Researcher: The target is a takeout-like protein from the beetle family Tenebrionidae, possibly just one domain of it: MKRFILFLCFAFCENAKLPPNFQKCNRNQADLKECVLKAAQNGISQLTRAYDKINIPNLEPFEVPEVIVGQGSGTVAVDQNFKNCKFSGFYKMKLEQFEFDFDKKILHILGTFPDITKKCDYELDGKVLLLPIKGTGKSTVVLENLVADVVFPFEEY

The starting design is a 65-residue minibinder: MEELRIRIEQELNLTTDLTPEQIAEITMRIHVPPINFKDSKKVRADMTIFYEGKEYKFDDELSDQ

Modelled complex:
Amino acid sequence: MKRFILFLCFAFCENAKLPPNFQKCNRNQADLKECVLKAAQNGISQLTRAYDKINIPNLEPFEVPEVIVGQGSGTVAVDQNFKNCKFSGFYKMKLEQFEFDFDKKILHILGTFPDITKKCDYELDGKVLLLPIKGTGKSTVVLENLVADVVFPFEEY
Amino acid sequence: MEELRIRIEQELNLTTDLTPEQIAEITMRIHVPPINFKDSKKVRADMTIFYEGKEYKFDDELSDQ
Repeated sequence: MKRFILFLCFAFCENAKLPPNFQKCNRNQADLKECVLKAAQNGISQLTRAYDKINIPNLEPFEVPEVIVGQGSGTVAVDQNFKNCKFSGFYKMKLEQFEFDFDKKILHILGTFPDITKKCDYELDGKVLLLPIKGTGKSTVVLENLVADVVFPFEEY
Repeated sequence: MEELRIRIEQELNLTTDLTPEQIAEITMRIHVPPINFKDSKKVRADMTIFYEGKEYKFDDELSDQ
């Protein structure tokens, strides 16, 4: 899950050009906070395809070829290799806050994901109390009501 | 306040001397990742494991209340 948050930072916090149908706001407008929140919500809802010209990959599903998670100590030493993972549901994010603080140069994002689904093939290989365990499987993980409350620094240009 | 719910379904084909109950317990501990976007998060997890034609269900609360 940490990779999803880092990925969102890349998609929204890296001075990328906006796609044609994304809403724009003027930094000096009186209702800037409301405009930016609406624009961000609109942009997130459109992240169901790649936008190659601004380096945004498709997030629906977001595909990760391989993730290795080690359990590396004591009586349990098991490696899990998640293969061909597909993450879905990021576009459903409901924003409550998407606020620039230009004095502190931070972006504060607060929102909730109704659901995020990870589907992977996986391999398991290791030992429990010196007993070998090895095999394959299919994994589905659903996160419901995941809250994202994050702060990112930014640079003005 | 809404609680974070984690639901896990796994279909397993394993070579092991462990019992199905031990497999399920170890798998549950491995698959519930720490997710910390905010100190006030409430977490509930459940898991369903399908192994050798049998279904195993587990439920756990990880809330910081």

Where do the two meet?

Modeller: Every structure and outcome here is predicted, and none is measured. The binder's first strand pairs, backbone to backbone, with the target strand around Lys134 to Glu144. Its first helix rests against the target's Val78, Gln80, Phe82, Tyr122 and Val128. Each variant is compared with the template, meaning the best design so far.

Researcher: What do the binder substitutions R5K and E9P do together?

Modeller: They are predicted to be very harmful, leaving no reliable pose. In the template, Arg5 and Glu9 make backbone hydrogen bonds with the target's Glu144 and Thr140. Proline lacks an amide hydrogen and fits poorly within a strand, so it is the likelier cause, though the effects cannot be separated.

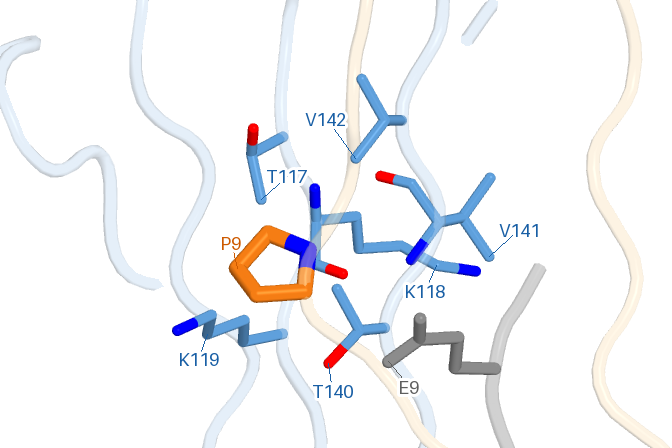
E9P is overlaid on the template's pose near target Thr140, Val141 and Val142, with the old side chain gray, the new one orange and target residues blue. In every panel, a dashed line is a polar contact in that particular model; some don't hold up in repeat predictions, and the text doesn't count them.

Researcher: And R7K, in the same strand?

Modeller: The calculation disfavors it, and the binder's placement becomes uncertain. Arg7 pairs with the backbone of the target's Val142 and forms a salt bridge with its Glu144. Lysine keeps the charge, but may not match the reach and hydrogen bonding of arginine's guanidinium group.

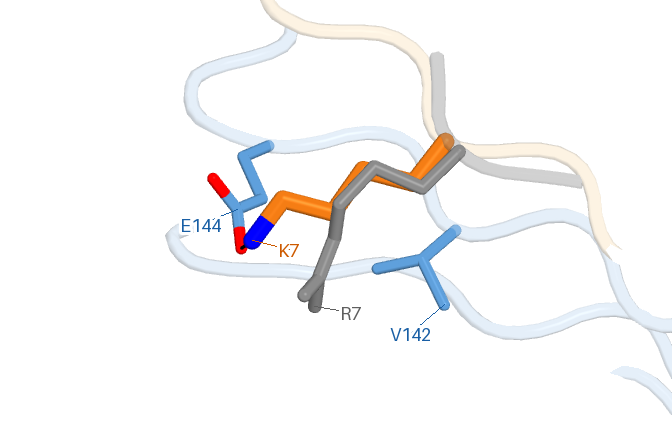
R7K is shown with target Val142 and Glu144.

Researcher: What about E11Q with L12M?

Modeller: The predicted effect is strongly negative, with no dependable model of the complex. Binder Glu11 pairs with the backbone of target Lys138, and Leu12 lies against target Tyr122. Losing a negative charge near the lysine could matter, as could a more flexible side chain at the tyrosine.

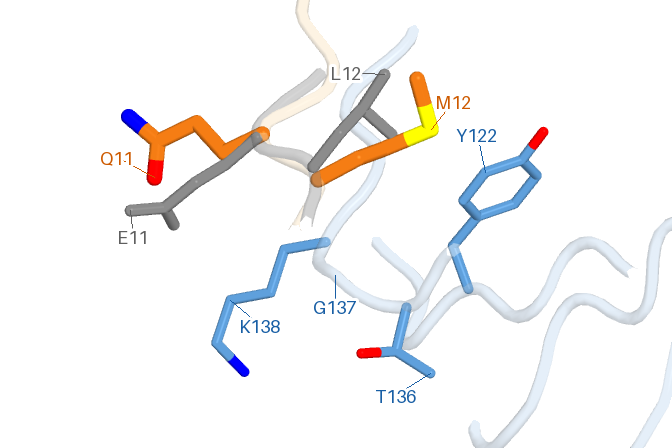
E11Q and L12M are shown with target Tyr122, Thr136, Gly137 and Lys138.

Researcher: How does E9I fare?

Modeller: It is predicted to be helpful and becomes the template. Ile9 keeps the backbone bond that Glu9 makes with the target's Thr140. Beta-branched residues suit strands, so it may steady the pairing, a reading that also fits the proline result. Elsewhere, binder Ile30 trades target Val78 for Phe82, His31 reaches target Val141, and Gln10 loses target Ser139.

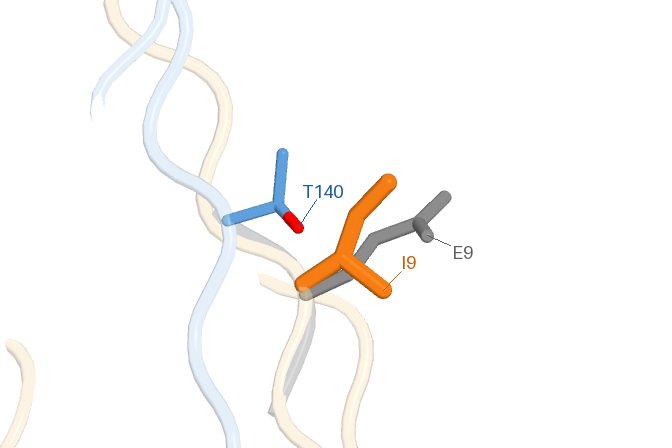
E9I is shown with target Thr140.

Researcher: What happens with H31I, in the helix?

Modeller: It is computed to be highly unfavorable, and no convincing pose remains. The binder's His31 sits against the target's Phe82 and Val141. Isoleucine could suit such greasy neighbours, so the flat shape or polar nitrogens of histidine's ring probably matter.

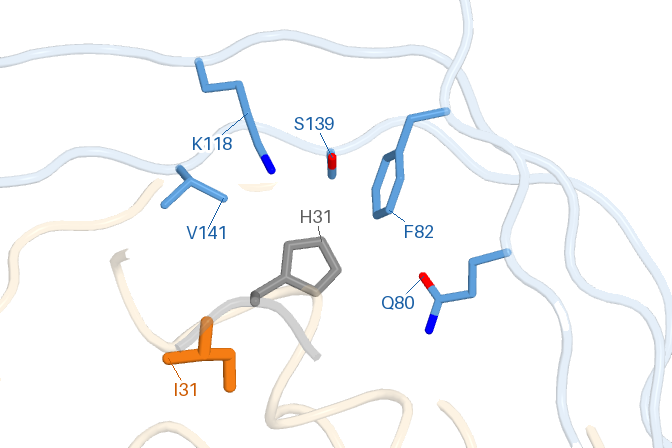
H31I is overlaid on the template's pose among target Gln80, Phe82, Lys118, Ser139 and Val141.

Researcher: And Q10H, in the strand?

Modeller: That is predicted to be harmless but no gain, so the template stays. Gln10 hydrogen-bonds to the target's Tyr122, whereas His10 leans on that ring and touches and hydrogen-bonds to target Ser139. Binder Ile26 also meets target Val78. It looks like an even exchange of contacts.

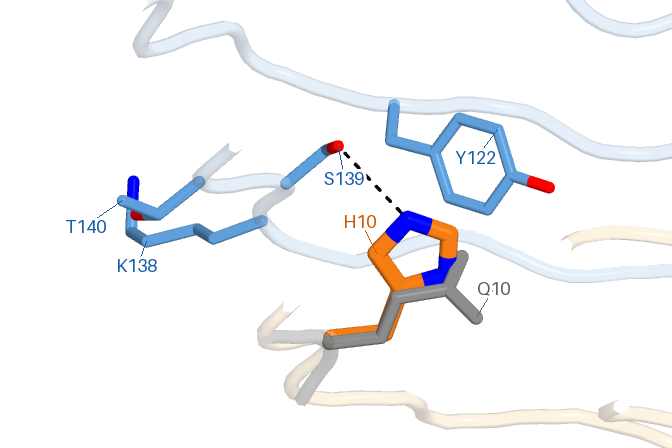
Q10H is shown with target Tyr122, Lys138, Ser139 and Thr140.

Researcher: What does N13Y do?

Modeller: The calculation strongly disfavors it and cannot place the binder with confidence. Asn13 belongs to the paired strand, bonding to the backbone of target Thr136. Tyrosine could in principle make the same bond, so the contacts leave the result unexplained.

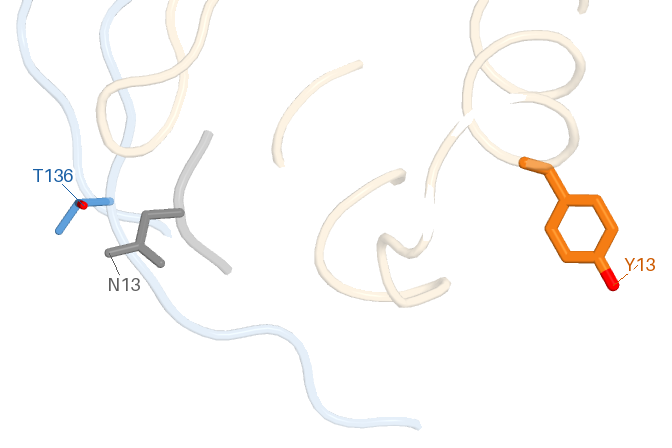
N13Y is overlaid on the template's pose beside target Thr136.

Researcher: And N13E at the same position?

Modeller: Its predicted effect is also strongly negative, again without a trustworthy pose. Glutamate has no ring, so aromatic bulk cannot be the shared cause. Something about asparagine's short, neutral side chain may matter opposite the target's Thr136.

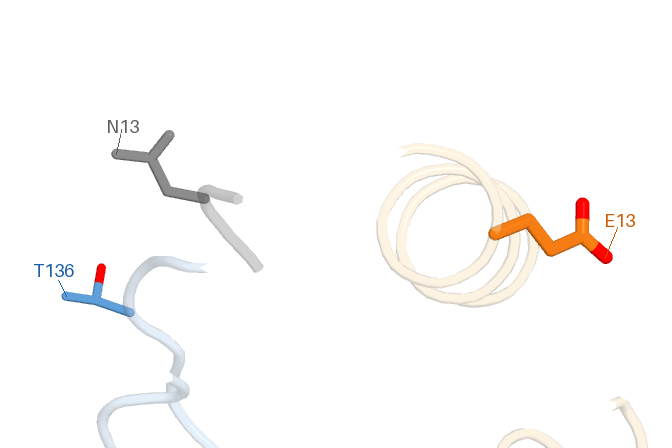
N13E is overlaid on the template's pose beside target Thr136.

Researcher: What about S40Q, in a binder loop?

Modeller: It is favored by the calculation and joins E9I in the template. Ser40 has no consistent contact with the target, while Gln40 lies against target Val147 and hydrogen-bonds to its backbone. The longer side chain plausibly ties the loop down. Binder Pro33 now meets target Leu143, and binder Asp39 touches target Asp149 despite their like charges.

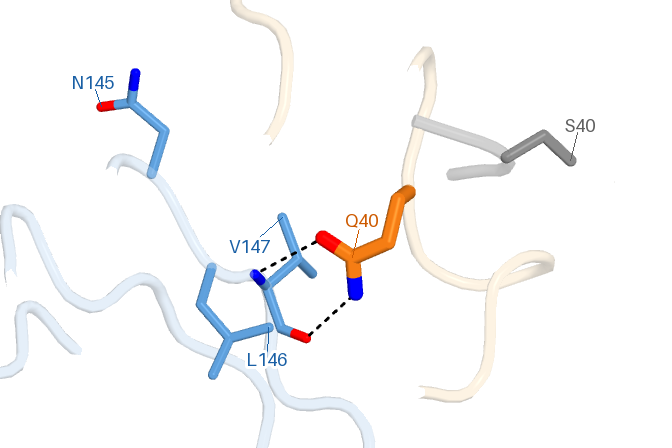
S40Q is shown with target Asn145, Leu146 and Val147, with the old binder laid onto the new pose.

Researcher: How does H31I behave in this template?

Modeller: It is again predicted to be very harmful, with the pose left unresolved. Here the binder's His31 rests against the target's Phe82 and Tyr122. The same result in both backgrounds supports the idea that its ring suits these aromatic neighbours better than a branched chain does.

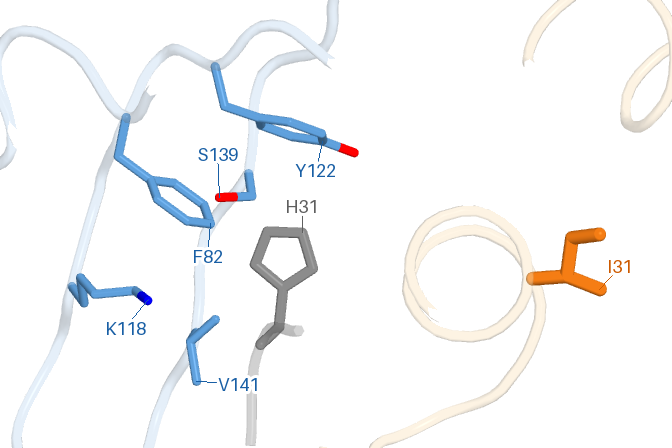
H31I is overlaid on the template's pose among target Phe82, Lys118, Tyr122, Ser139 and Val141.

Researcher: What comes of R29A with D39N?

Modeller: The pair is computed to be highly unfavorable, and no firm pose emerges. Arg29, in the binder's helix, has no lasting target contact. Asp39, in the loop, touches the target's Asp149, where removing a negative charge might be expected to help. These contacts do not account for the loss.

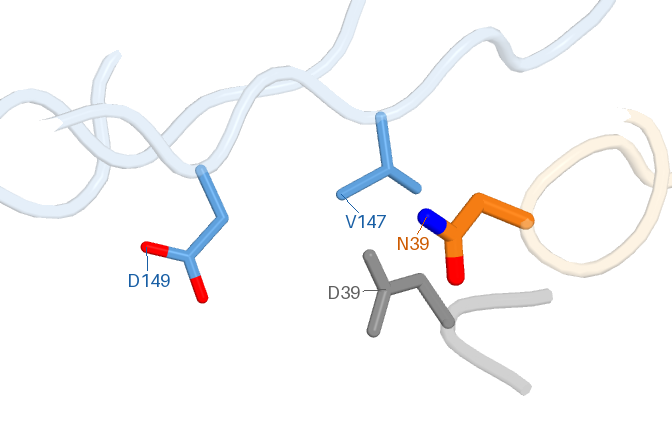
D39N is shown with target Val147 and Asp149.

Researcher: And D39N alone?

Modeller: The calculation strongly disfavors that too, with the pose equally uncertain. D39N is therefore enough for a large loss, and the effect of R29A stays unknown. Binder Asp39 may help shape its own loop, outweighing any repulsion from target Asp149, but that is conjecture.

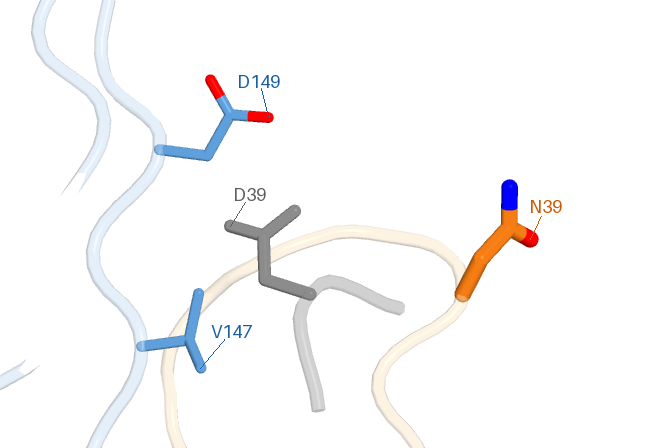
D39N is overlaid on the template's pose near target Val147 and Asp149.

Researcher: What does N13K give?

Modeller: A large negative effect is predicted, with no credible placement of the binder. Aromatic, acidic and basic replacements for Asn13 all fare alike. Each is larger than asparagine, which hints at a size preference, although the backbone bond to target Thr136 does not explain one.

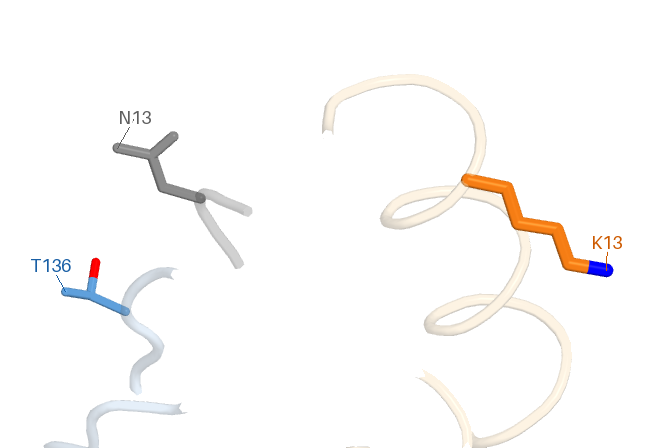
N13K is overlaid on the template's pose beside target Thr136.

Researcher: What about Q10H together with I30A?

Modeller: The combination is computed to be favorable, and both substitutions enter the template. His10 rests on the target's Tyr122 in place of Gln10's hydrogen bond. In the helix, Ala30 keeps Ile30's contacts with target Gln80 and Phe82 and adds Val69. Binder Ile26 shifts from target Val128 to Val76 and the backbone at Gln80 or its side chain, while Leu14 gains target Lys134. Binder Thr16 and Leu18 lose target Pro132 and Leu131, respectively.

The smaller alanine may let the helix settle closer. Q10H alone is neutral in an earlier template, but I30A never appears alone, so the credit belongs to the pair.

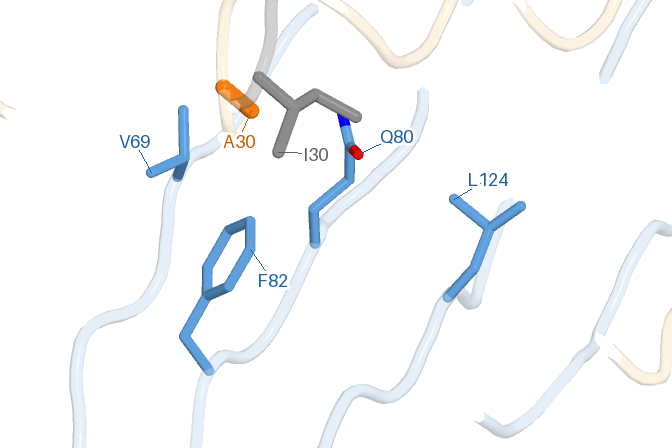
I30A is shown with target Val69, Gln80, Phe82 and Leu124.

Researcher: How do the loop substitutions P33D and D39V fare?

Modeller: They are predicted to be harmful, so neither is kept. Asp33 loses Pro33's contact with the target's Leu143, plausibly because a charged group suits a leucine poorly. Val39 still touches target Val147 and Asp149 and removes the like-charge pairing, but gives up Asp39's hydrogen bond to the Asp149 backbone. Binder Ile26 and Thr27 also lose target Val76 and Gln80, while His10 gains target Ser139. Either substitution could be responsible.

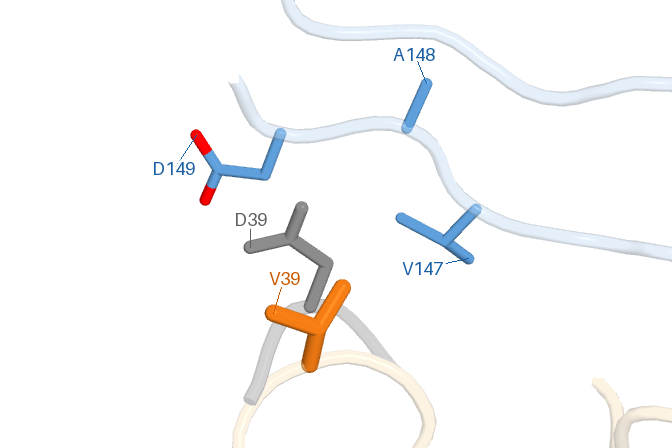
D39V is shown with target Val147, Ala148 and Asp149.

Researcher: And I6P with L14E?

Modeller: The predicted effect is strongly negative, and the model settles on no clear pose. Binder Ile6 lies against target Leu143, and Leu14 nestles among target Leu124, Ile133, Lys134 and Gly135. Proline probably disrupts the strand, and glutamate would put a charge in a largely nonpolar patch. Their separate effects are unknown.

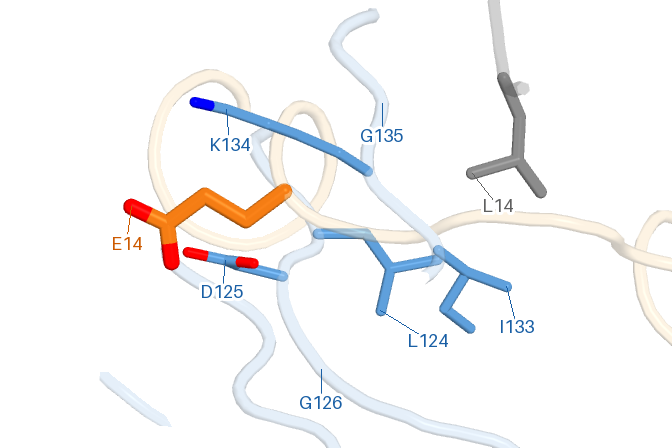
L14E is overlaid on the template's pose among target Leu124, Ile133, Lys134 and Gly135.

Researcher: Which design comes out best overall?

Modeller: The one carrying E9I, Q10H, I30A and S40Q. It is computed to be far more favorable than the start, with a confidently predicted interface.

Its sequence is: MEELRIRIIHELNLTTDLTPEQIAEITMRAHVPPINFKDQKKVRADMTIFYEGKEYKFDDELSDQ

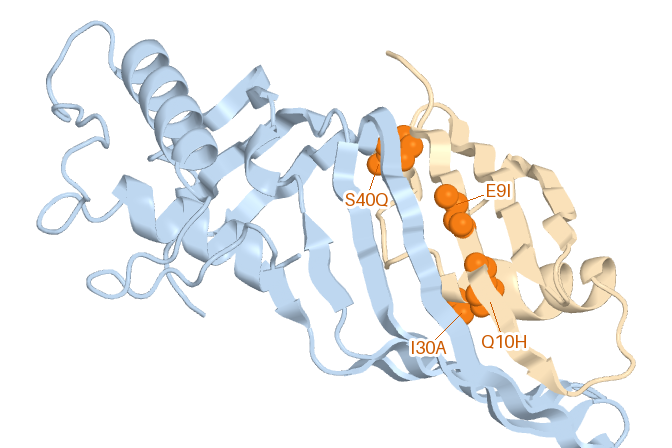
The whole final complex is shown with the target pale blue, the binder pale orange and the side chains that differ from the start as orange spheres.

Researcher: So what does this target want from a binder?

Modeller: The predictions favor an unbroken strand paired with the target's Lys134 to Glu144 through binder positions 5, 7, 9, 11, 13 and 15. They prefer arginine to lysine at 7, isoleucine to glutamate at 9, and asparagine to the larger residues tried at 13. Between these, nonpolar Leu4, Ile6, Ile8, Leu12 and Leu14 cover the target's Leu146, Leu143, Val141, Tyr122 and Ile133.

In the helix, they favor histidine at 31 against the target's Phe82 and Tyr122, and a small alanine at 30 when accompanied by His10. In the loop, they favor a glutamine at 40 that reaches the backbone of target Val147, and keeping Asp39 despite the nearby target Asp149.

Prolines in the strand and charges at nonpolar positions 14 and 33 look best avoided, though that evidence comes only from paired substitutions. Even conservative swaps such as R7K and D39N are predicted to be harmful here.